Scientist: The target is an ASCH domain-containing protein from Lewinellaceae: MSKAASILPIPVKRESFDAILAGTKKEEYRAFSPFWISRLATVNDQGEIESLREYDIVRFRHGSSSNSRIMDVEFKKIVIEEYTDEPEDSEERYGFAIILGEVLQTENV

The starting binder is an antibody Fv, with heavy (HC) and light (LC) chains: VH: EVQLVESGGGLVQPGRSLKLSCLASGSAFKDSQMKWIRQAPGKGLEWVASIQEDGDLKYYADTVKGRFTISRDNARNTLYLQMTSLRSEDTALYYCAALFEDEDGELREFWGPGTVVTVSS VL: EIVLTQSPTTMAASPGEKVTLNCLASSSVFYVTWYQQKSGASPKLWIYGASKLSSGVPNRFSGSGSGTSYSLAISSMEAEDVATYYCLHTDPSQPQTFGAGTKLELK

The two are predicted to dock like this:
């Protein structure tokens, strides 16, 4: 438990940034990869997901480092999605959906 | 994209302390998982410690646990390694590395050139 | 702790030869990551995920494996491929462990 807000930083393309800012995109998807599992989940000794992490804010960044647009969005929850058209051992079989709430603040927008 | 520069290495006697720094250029530091890796002269790579993007989760190799502390200052784009109770087996070139996934979904990892730590009487 | 055993320790190959480097984990891992390190240089991320090549890695490289057994292959050896290759265990909840490396030389 932390007194400071926990932040999930995500770089995104212009189209995703704009859609989230406009409120037309309410979910952000990420691959079921070790990098994203480490950020979005807790795993047991057998490499199986035990739980999904919680955050206060999703911080989206778009653009070059000197002029990056930044948008803080309310984090709601993480959902694991199964894509049954993919082989069972495929890394594309599963994915994360990050459910978003309200835009909380922006920088350089 | 990201450039990393380590500093703070040097020659020290066993039992002494050193603090390494790794300065990052560019805005991707805050989006990166950071780690320290060392390489003794003529030897392979050894992971030392890792820290999550917000500094909340830290992991250490058993060989350094209790003696080394990893930390980061996201406002200053700097990663640190506080080393105490140094031993001759800690002699190595110390690299910092930044790992992140870019906006196209490609995993990126950048390494600095390293800073030399020599622990000798 | 998971131990990664790389074989062979040293390998020499002529230009054009196929090269296969092996990484065996002491227990099942999610996957391994491969690094290339040339003499006097910092390591580079080479192969990650389910055999994905890092940006700039030539298509003659490939990665494969699952569970405990992983391989890095070069379909046709080039002089620029001379390096030491390391595998790394990247299980999110456990300490990271490098293999001891395979030194690839030009015959």
């Amino acid at each position: 438990m932390s007194k400071a807000a926990s932040i999930l930083p995500i770089p995104v393309k212009r189209e995703s940034f704009d859609a989230i800012l406009a409120g037309t995109k309410k979910e952000e998807y990420r691959a079921f990869s070790p990098f994203w599992i480490s950020r979005l989940a807790t795993v047991n000794d057998q490499g199986e997901i035990e739980s999904l992490r919680e955050y206060d804010i999703v911080r989206f960044r778009h653009g070059s480092s000197s002029n990056s647009r930044i948008m803080d969005v309310e984090f709601k929850k993480i959902v694991i999605e199964e894509y049954t058209d993919e082989p069972e051992d495929s890394e594309e079989r599963y994915g994360f959906a990050i459910i978003l709430g309200e835009v909380l603040q922006t920088e350089n927008v | 994209e990201v450039q990393l520069v380590e500093s703070g290495g040097g020659l020290v006697q066993p039992g002494r302390s050193l603090k390494l720094s790794c300065l990052a250029s560019g805005s991707a530091f805050k989006d990166s998982q950071m780690k320290w890796i060392r390489q003794a002269p003529g030897k392979g790579l050894e992971w030392v410690a890792s820290i999550q993007e917000d500094g909340d989760l830290k992991y250490y190799a058993d060989t350094v646990k209790g003696r080394f502390t990893i930390s980061r200052d996201n406002a200053r784009n700097t990663l640190y390694l506080q080393m105490t109770s140094l031993r001759s087996e800690d002699t190595a070139l110390y690299y910092c590395a930044a790992l992140f996934e870019d906006e196209d979904g490609e995993l990126r990892e950048f390494w600095g050139p390293g800073t030399v730590v020599t622990v000798s009487s | 702790e998971i131990v990664l055993t790389q074989s062979p320790t040293t390998m020499a190959a002529s230009p054009g030869e196929k090269v296969t480097l092996n990484c065996l984990a002491s227990s099942s891992v999610f996957y391994v990551t491969w690094y290339q390190q040339k003499s006097g240089a910092s390591p580079k991320l080479w192969i990650y995920g389910a055999s994905k090549l890092s940006s700039g890695v030539p298509n003659r490289f490939s990665g494969s494996g699952s569970g405990t057994s992983y391989s890095l292959a070069i379909s046709s050896m080039e002089a620029e491929d001379v390096a030491t290759y390391y595998c790394l265990h990247t299980d999110p909840s456990q300490p990271q462990t490098f293999g001891a490396g395979t030194k690839l030389e030009l015959k």

Where do they meet?

Colleague: On a target helix running from Pro34 to Arg39, and on a nearby stretch from Pro9 to Lys13. Several basic side chains surround the helix's nonpolar residues. Numbering is sequential along each chain. All structures and binding changes here are computed, and none is measured.

Scientist: With the starting design as the template, is the HC E103A mutant a gain or a loss for binding?

Colleague: Seemingly neither; the prediction is a wash. In CDR-H3, Glu103 lies against target Pro11, Val12 and Lys13. Alanine keeps the first two contacts, so the acid appears dispensable. The template stays.

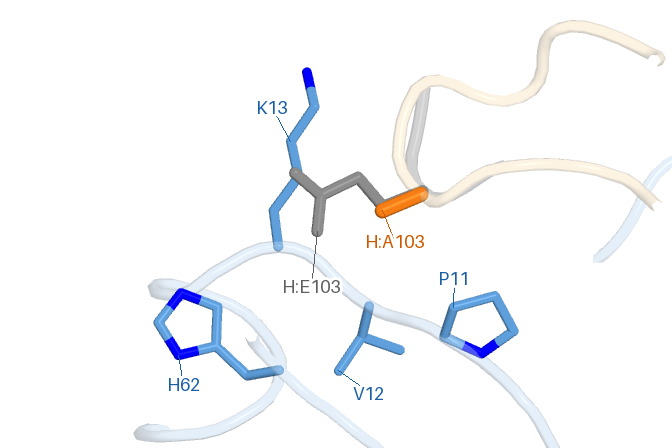
HC E103A near target Pro11, Val12 and Lys13, with the old side chain gray, the new one orange and target residues blue. Throughout, dashed lines are the polar contacts of just the one model drawn; the description keeps to bonds found in a majority of the models.

Scientist: Is LC P92D going to bind worse?

Colleague: Yes, it is predicted to. Pro92 in CDR-L3 rests on target Pro34, Ile37 and Ser38, and the mutant has no reliable modelled placement. A charge probably suits that largely nonpolar patch poorly.

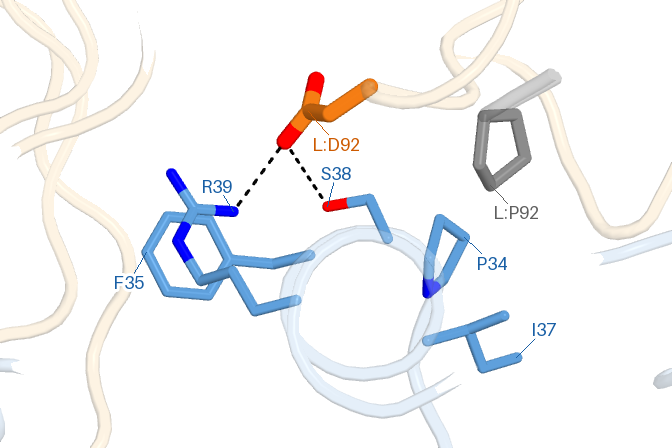
LC P92D beside target Pro34, Ile37 and Ser38.

Scientist: Would HC L99F be a gain or a loss?

Colleague: A predicted loss. Leu99 in CDR-H3 contacts target Phe35. Phenylalanine is also hydrophobic, but leaves the binding arrangement uncertain, perhaps because the ring needs more room.

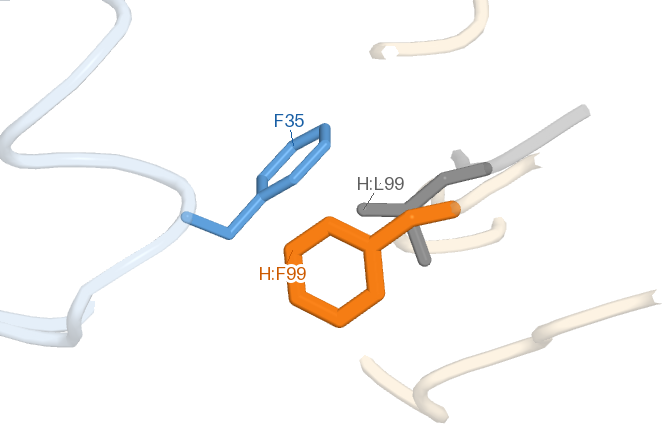
HC L99F beside target Phe35.

Scientist: Rate LC Y31H.

Colleague: Most likely neutral for predicted binding. Histidine preserves this CDR-L1 tyrosine's contact with target Pro34 and adds a hydrogen bond to target Glu91, while LC Phe30 picks up target Ser33. Either ring seems adequate, and the template keeps tyrosine.

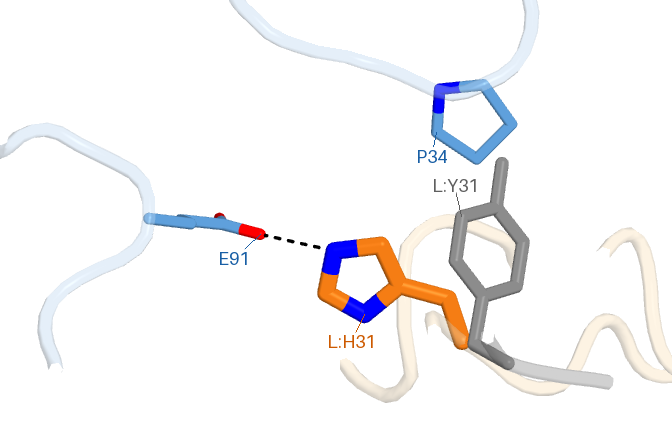
LC Y31H with target Pro34 and Glu91.

Scientist: Predict the outcome of HC S27N together with HC L107K.

Colleague: Complex formation is predicted to be strongly disfavoured, with no dependable docked structure. In the template, Ser27 in CDR-H1 touches target Ser65, and Leu107 in CDR-H3 lies on target Phe35. Putting a charge against that ring could be costly, but the two substitutions cannot be judged separately.

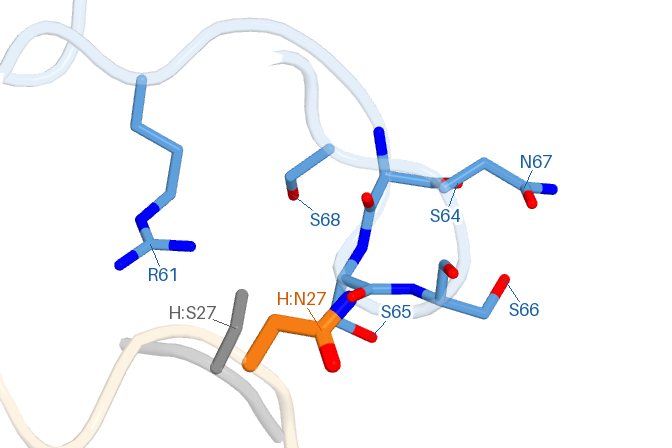
HC S27N laid onto the template's pose, near target Arg61 and Ser65.

Scientist: In your view, does HC E101N gain or lose?

Colleague: It seems a large loss in predicted binding. Glu101 in CDR-H3 nestles against target Phe35 and Trp36 and hydrogen-bonds to the tryptophan. The mutant cannot be placed with confidence. Asparagine, shorter and uncharged, may fail to reproduce that bond.

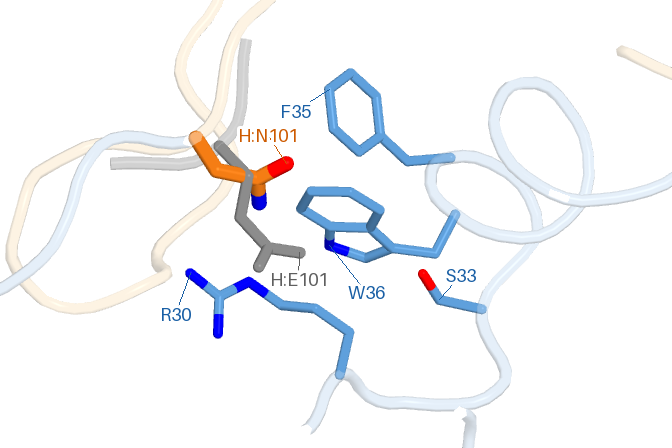
HC E101N laid onto the template's pose, near target Phe35 and Trp36.

Scientist: Will HC Q33M bind worse?

Colleague: No, about equally in the prediction. Gln33 in CDR-H1 contacts target Phe35 and hydrogen-bonds to target Ser38. Methionine gives up both and leans on target Arg39, suggesting that the original contacts are replaceable. Glutamine stays.

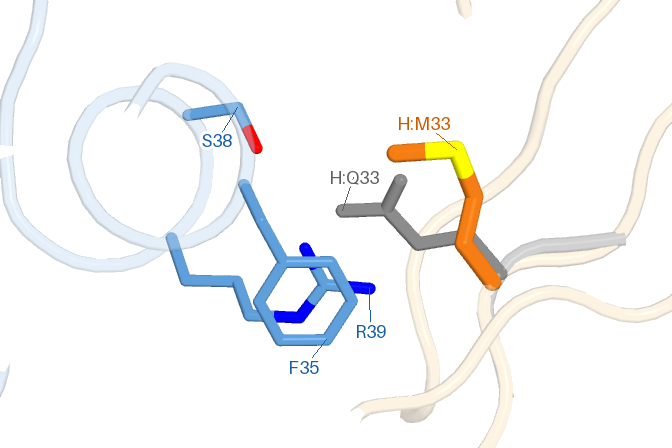
HC Q33M among target Phe35, Ser38 and Arg39.

Scientist: Is HC E103D a gain or a loss?

Colleague: A large predicted loss. Where glutamate lies along target Pro11, Val12 and Lys13, aspartate yields no trustworthy pose. Since alanine is tolerated, lost length alone cannot explain it. The shorter acid may hold its charge too near the nonpolar residues, or disturb the loop.

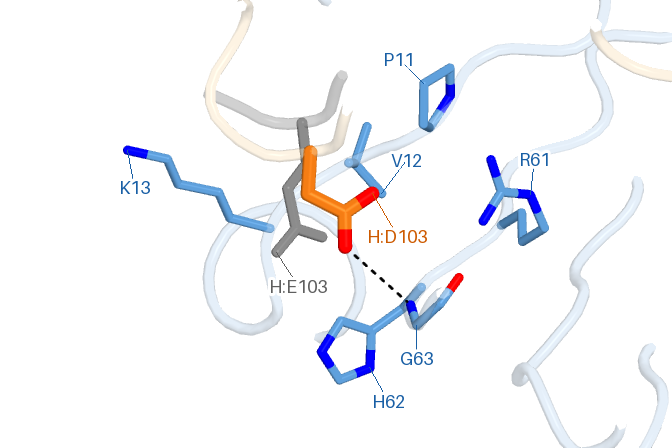
HC E103D near target Pro11, Val12 and Lys13.

Scientist: Rate HC K30S combined with HC L57D.

Colleague: Neutral, going by the prediction. Lys30 in CDR-H1 only grazes target Pro9, and serine grazes Pro9 and Arg61. In CDR-H2, aspartate turns Leu57's faint contact with target Arg53 into a salt bridge. The pair brings no net benefit, so neither is adopted here.

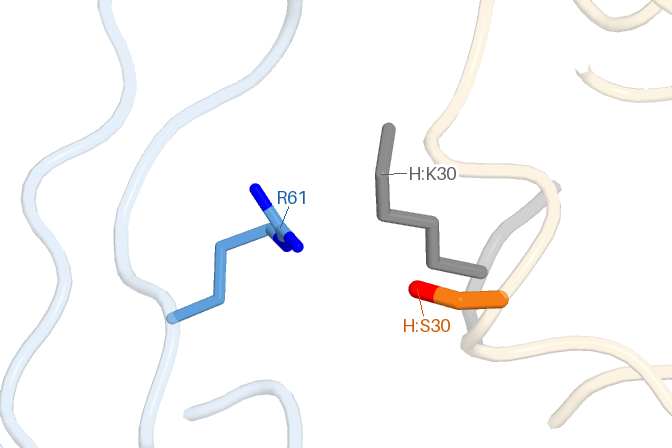
HC K30S near target Arg61.

Scientist: What does HC E101F do to complex formation?

Colleague: It is predicted to disfavour it heavily, leaving no convincing arrangement. A ring might seem suited to target Phe35 and Trp36, but it cannot make glutamate's hydrogen bond. With asparagine also faring badly, the position probably needs glutamate's combination of reach and charge.

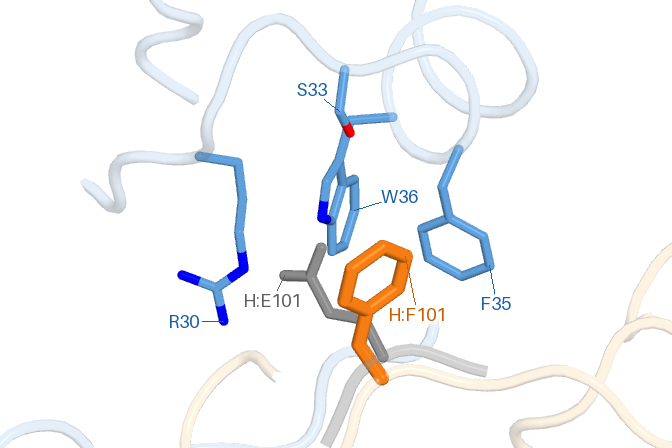
HC E101F laid onto the template's pose, beside target Phe35 and Trp36.

Scientist: Does HC D31R come out as a gain or a loss?

Colleague: Apparently a severe loss, with the modelled pose in doubt. Asp31 in CDR-H1 forms a salt bridge with target Arg61. Arginine would set two positive charges together, presumably exchanging attraction for repulsion.

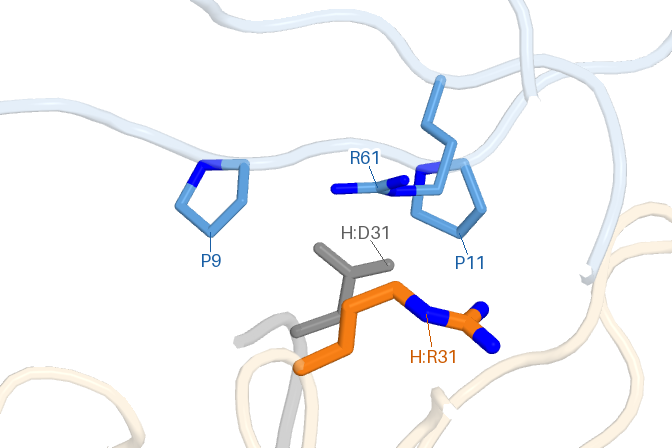
HC D31R near target Pro9 and Arg61.

Scientist: Is HC E53F going to bind worse?

Colleague: No, it is predicted to bind far better. Glu53 in CDR-H2 contacts target Pro9 and Arg39, forming a salt bridge with the arginine. Phenylalanine sacrifices the bridge, keeps both neighbours and reaches target Tyr55. A broad ring plausibly covers this surface better, since proline, tyrosine and arginine all pack well against aromatics.

The surroundings shift too. HC Asp31 gains contact with target Pro9 and a backbone hydrogen bond to Arg39. HC Gln52 now hydrogen-bonds to target Ser38, while HC Gln33 lets go of Ser38 and Phe35. This mutant becomes the template.

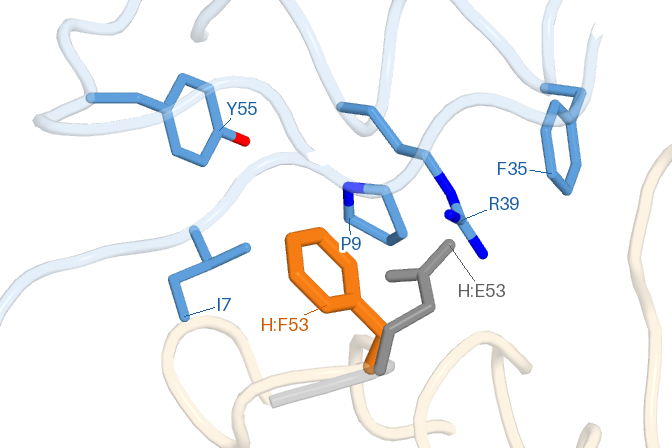
HC E53F among target Pro9, Arg39 and Tyr55.

Scientist: On that template, would HC D31E be a gain or a loss?

Colleague: A predicted gain, and it is carried forward. Both acids touch target Pro9, bond to Arg39 through their backbone and pair with Arg61, so the contacts do not explain the difference. The extra length might allow a more relaxed salt bridge.

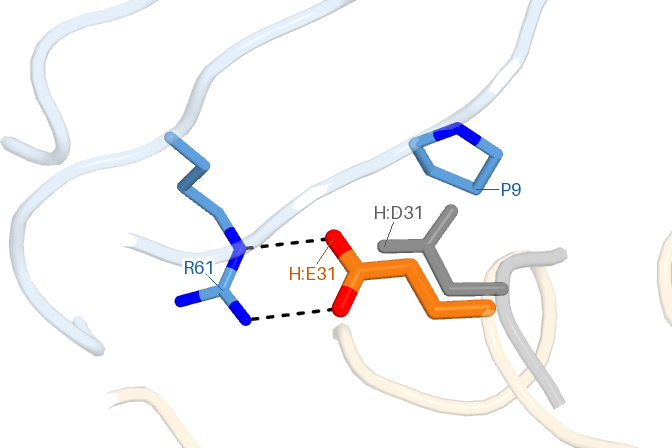
HC D31E with target Pro9 and Arg61.

Scientist: How do you rate HC S32A?

Colleague: Most likely neutral for computed binding. Serine and alanine alike just brush target Arg39 from CDR-H1, so the hydroxyl seems to matter little. HC Asp56 loses a salt bridge to target Arg53 without evident cost. The template is unchanged.

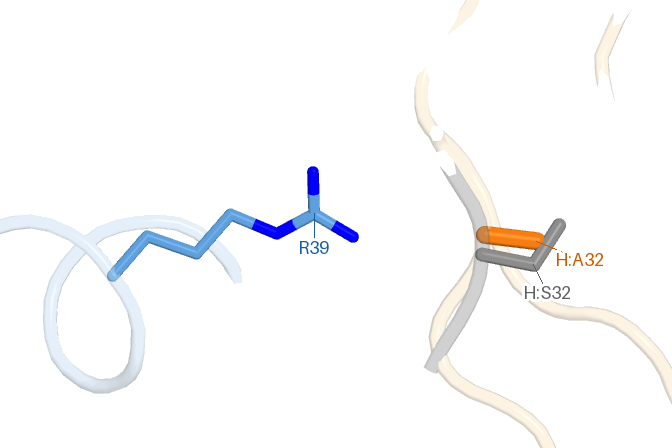
HC S32A near target Arg39.

Scientist: Predict the outcome of HC L57D with HC E103A.

Colleague: Complex formation is predicted to be favoured, and both enter the template. Asp57 replaces leucine's packing against target Arg53 with a salt bridge, while HC Asp56 loses its own bridge to that arginine. Ala103 keeps glutamate's contacts with target Pro11 and Val12. Each substitution appeared in a neutral mutant of the starting design, so the benefit may depend on their pairing or on the newer template. Neither can take the credit alone.

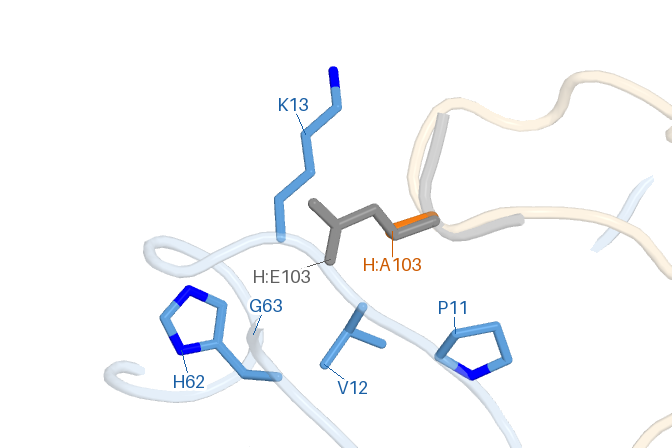
HC E103A near target Pro11, Val12 and Lys13.

Scientist: Is HC Q33T with HC G105E a gain or a loss?

Colleague: Seemingly neither, as modelled. Threonine turns Gln33's marginal contact with target Arg39 into a hydrogen bond. Gly105 in CDR-H3 has no lasting target contact, whereas glutamate forms a salt bridge with target Arg30. HC Glu101 also pairs with Arg30, and HC Gln52 meets Arg39. The cost of stripping water from polar groups may offset these additions. The template stays.

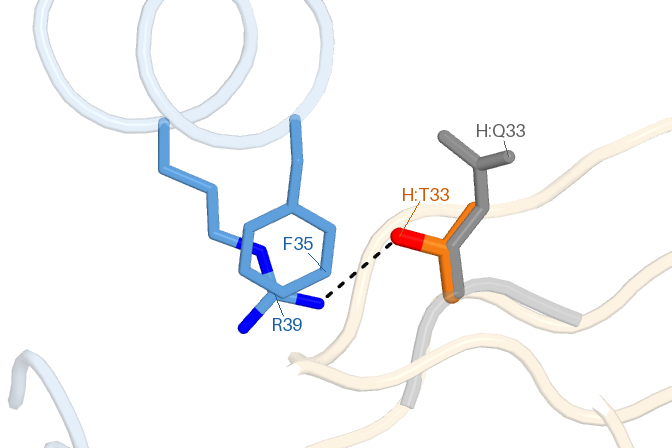
HC Q33T near target Phe35 and Arg39.

Scientist: Will LC P92M bind worse?

Colleague: No, the prediction is about equal. Methionine trades proline's contacts with target Pro34 and Ile37 for Phe35. LC Ser93 gains target Val43, but HC Leu99 loses its packing on target Phe35, and HC Asp104 on Lys13. Given the aspartate result, a nonpolar side chain seems to be what counts. Proline remains.

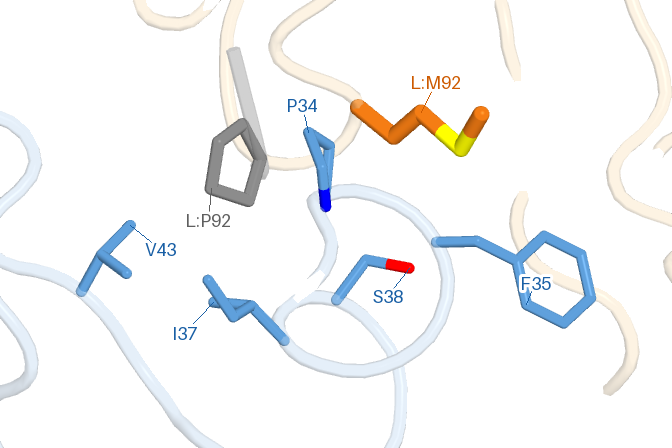
LC P92M near target Pro34, Phe35 and Ile37.

Scientist: Would LC F30L be a gain or a loss?

Colleague: Neither one is predicted, so phenylalanine stays. This CDR-L1 ring covers target Pro34 and Ile37, while leucine merely skims target Gly47. The contacts do not explain why that costs so little.

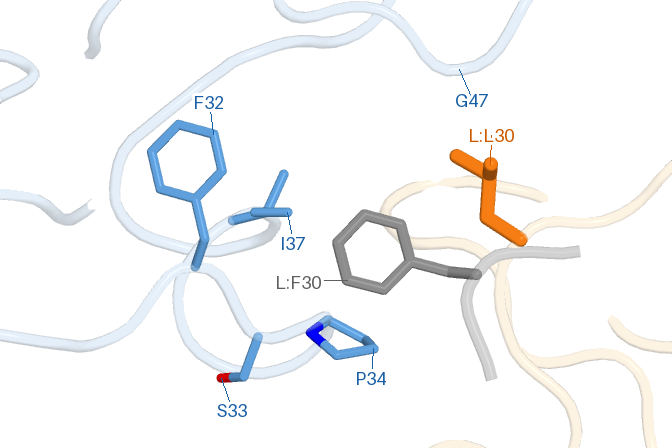
LC F30L with target Pro34, Ile37 and Gly47.

Scientist: Which design is best overall?

Colleague: The one carrying HC D31E, E53F, L57D and E103A: VH: EVQLVESGGGLVQPGRSLKLSCLASGSAFKESQMKWIRQAPGKGLEWVASIQFDGDDKYYADTVKGRFTISRDNARNTLYLQMTSLRSEDTALYYCAALFEDADGELREFWGPGTVVTVSS VL: EIVLTQSPTTMAASPGEKVTLNCLASSSVFYVTWYQQKSGASPKLWIYGASKLSSGVPNRFSGSGSGTSYSLAISSMEAEDVATYYCLHTDPSQPQTFGAGTKLELK

It is predicted to bind far better than the starting design, and its interface is modelled with confidence.

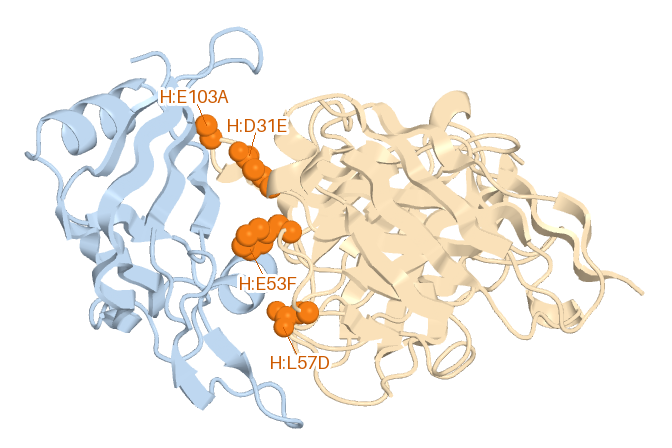
The final complex, with the target pale blue, the binder pale orange and side chains that differ from the start as orange spheres.

Scientist: So what does this target want from a binder?

Colleague: The predictions favour snug nonpolar packing flanked by acids. The largest gain comes from an aromatic ring at HC 53, against target Pro9 and Arg39. HC Leu99 and Leu107 cover target Phe35, and HC Glu101 bonds to Trp36. HC 31 needs an acid for target Arg61, preferably glutamate, while HC Asp57 and Asp104 pair with target Arg53 and Lys13. Alanine suffices at HC 103, and LC 92 suits a nonpolar residue. HC 32 and 33 and LC 30 and 31 have some latitude.

The predictions argue against arginine at HC 31, phenylalanine at HC 99, replacing HC Glu101, aspartate at HC 103 or LC 92, and combining HC S27N with L107K. Extra hydrogen bonds and salt bridges do not by themselves ensure better predicted binding.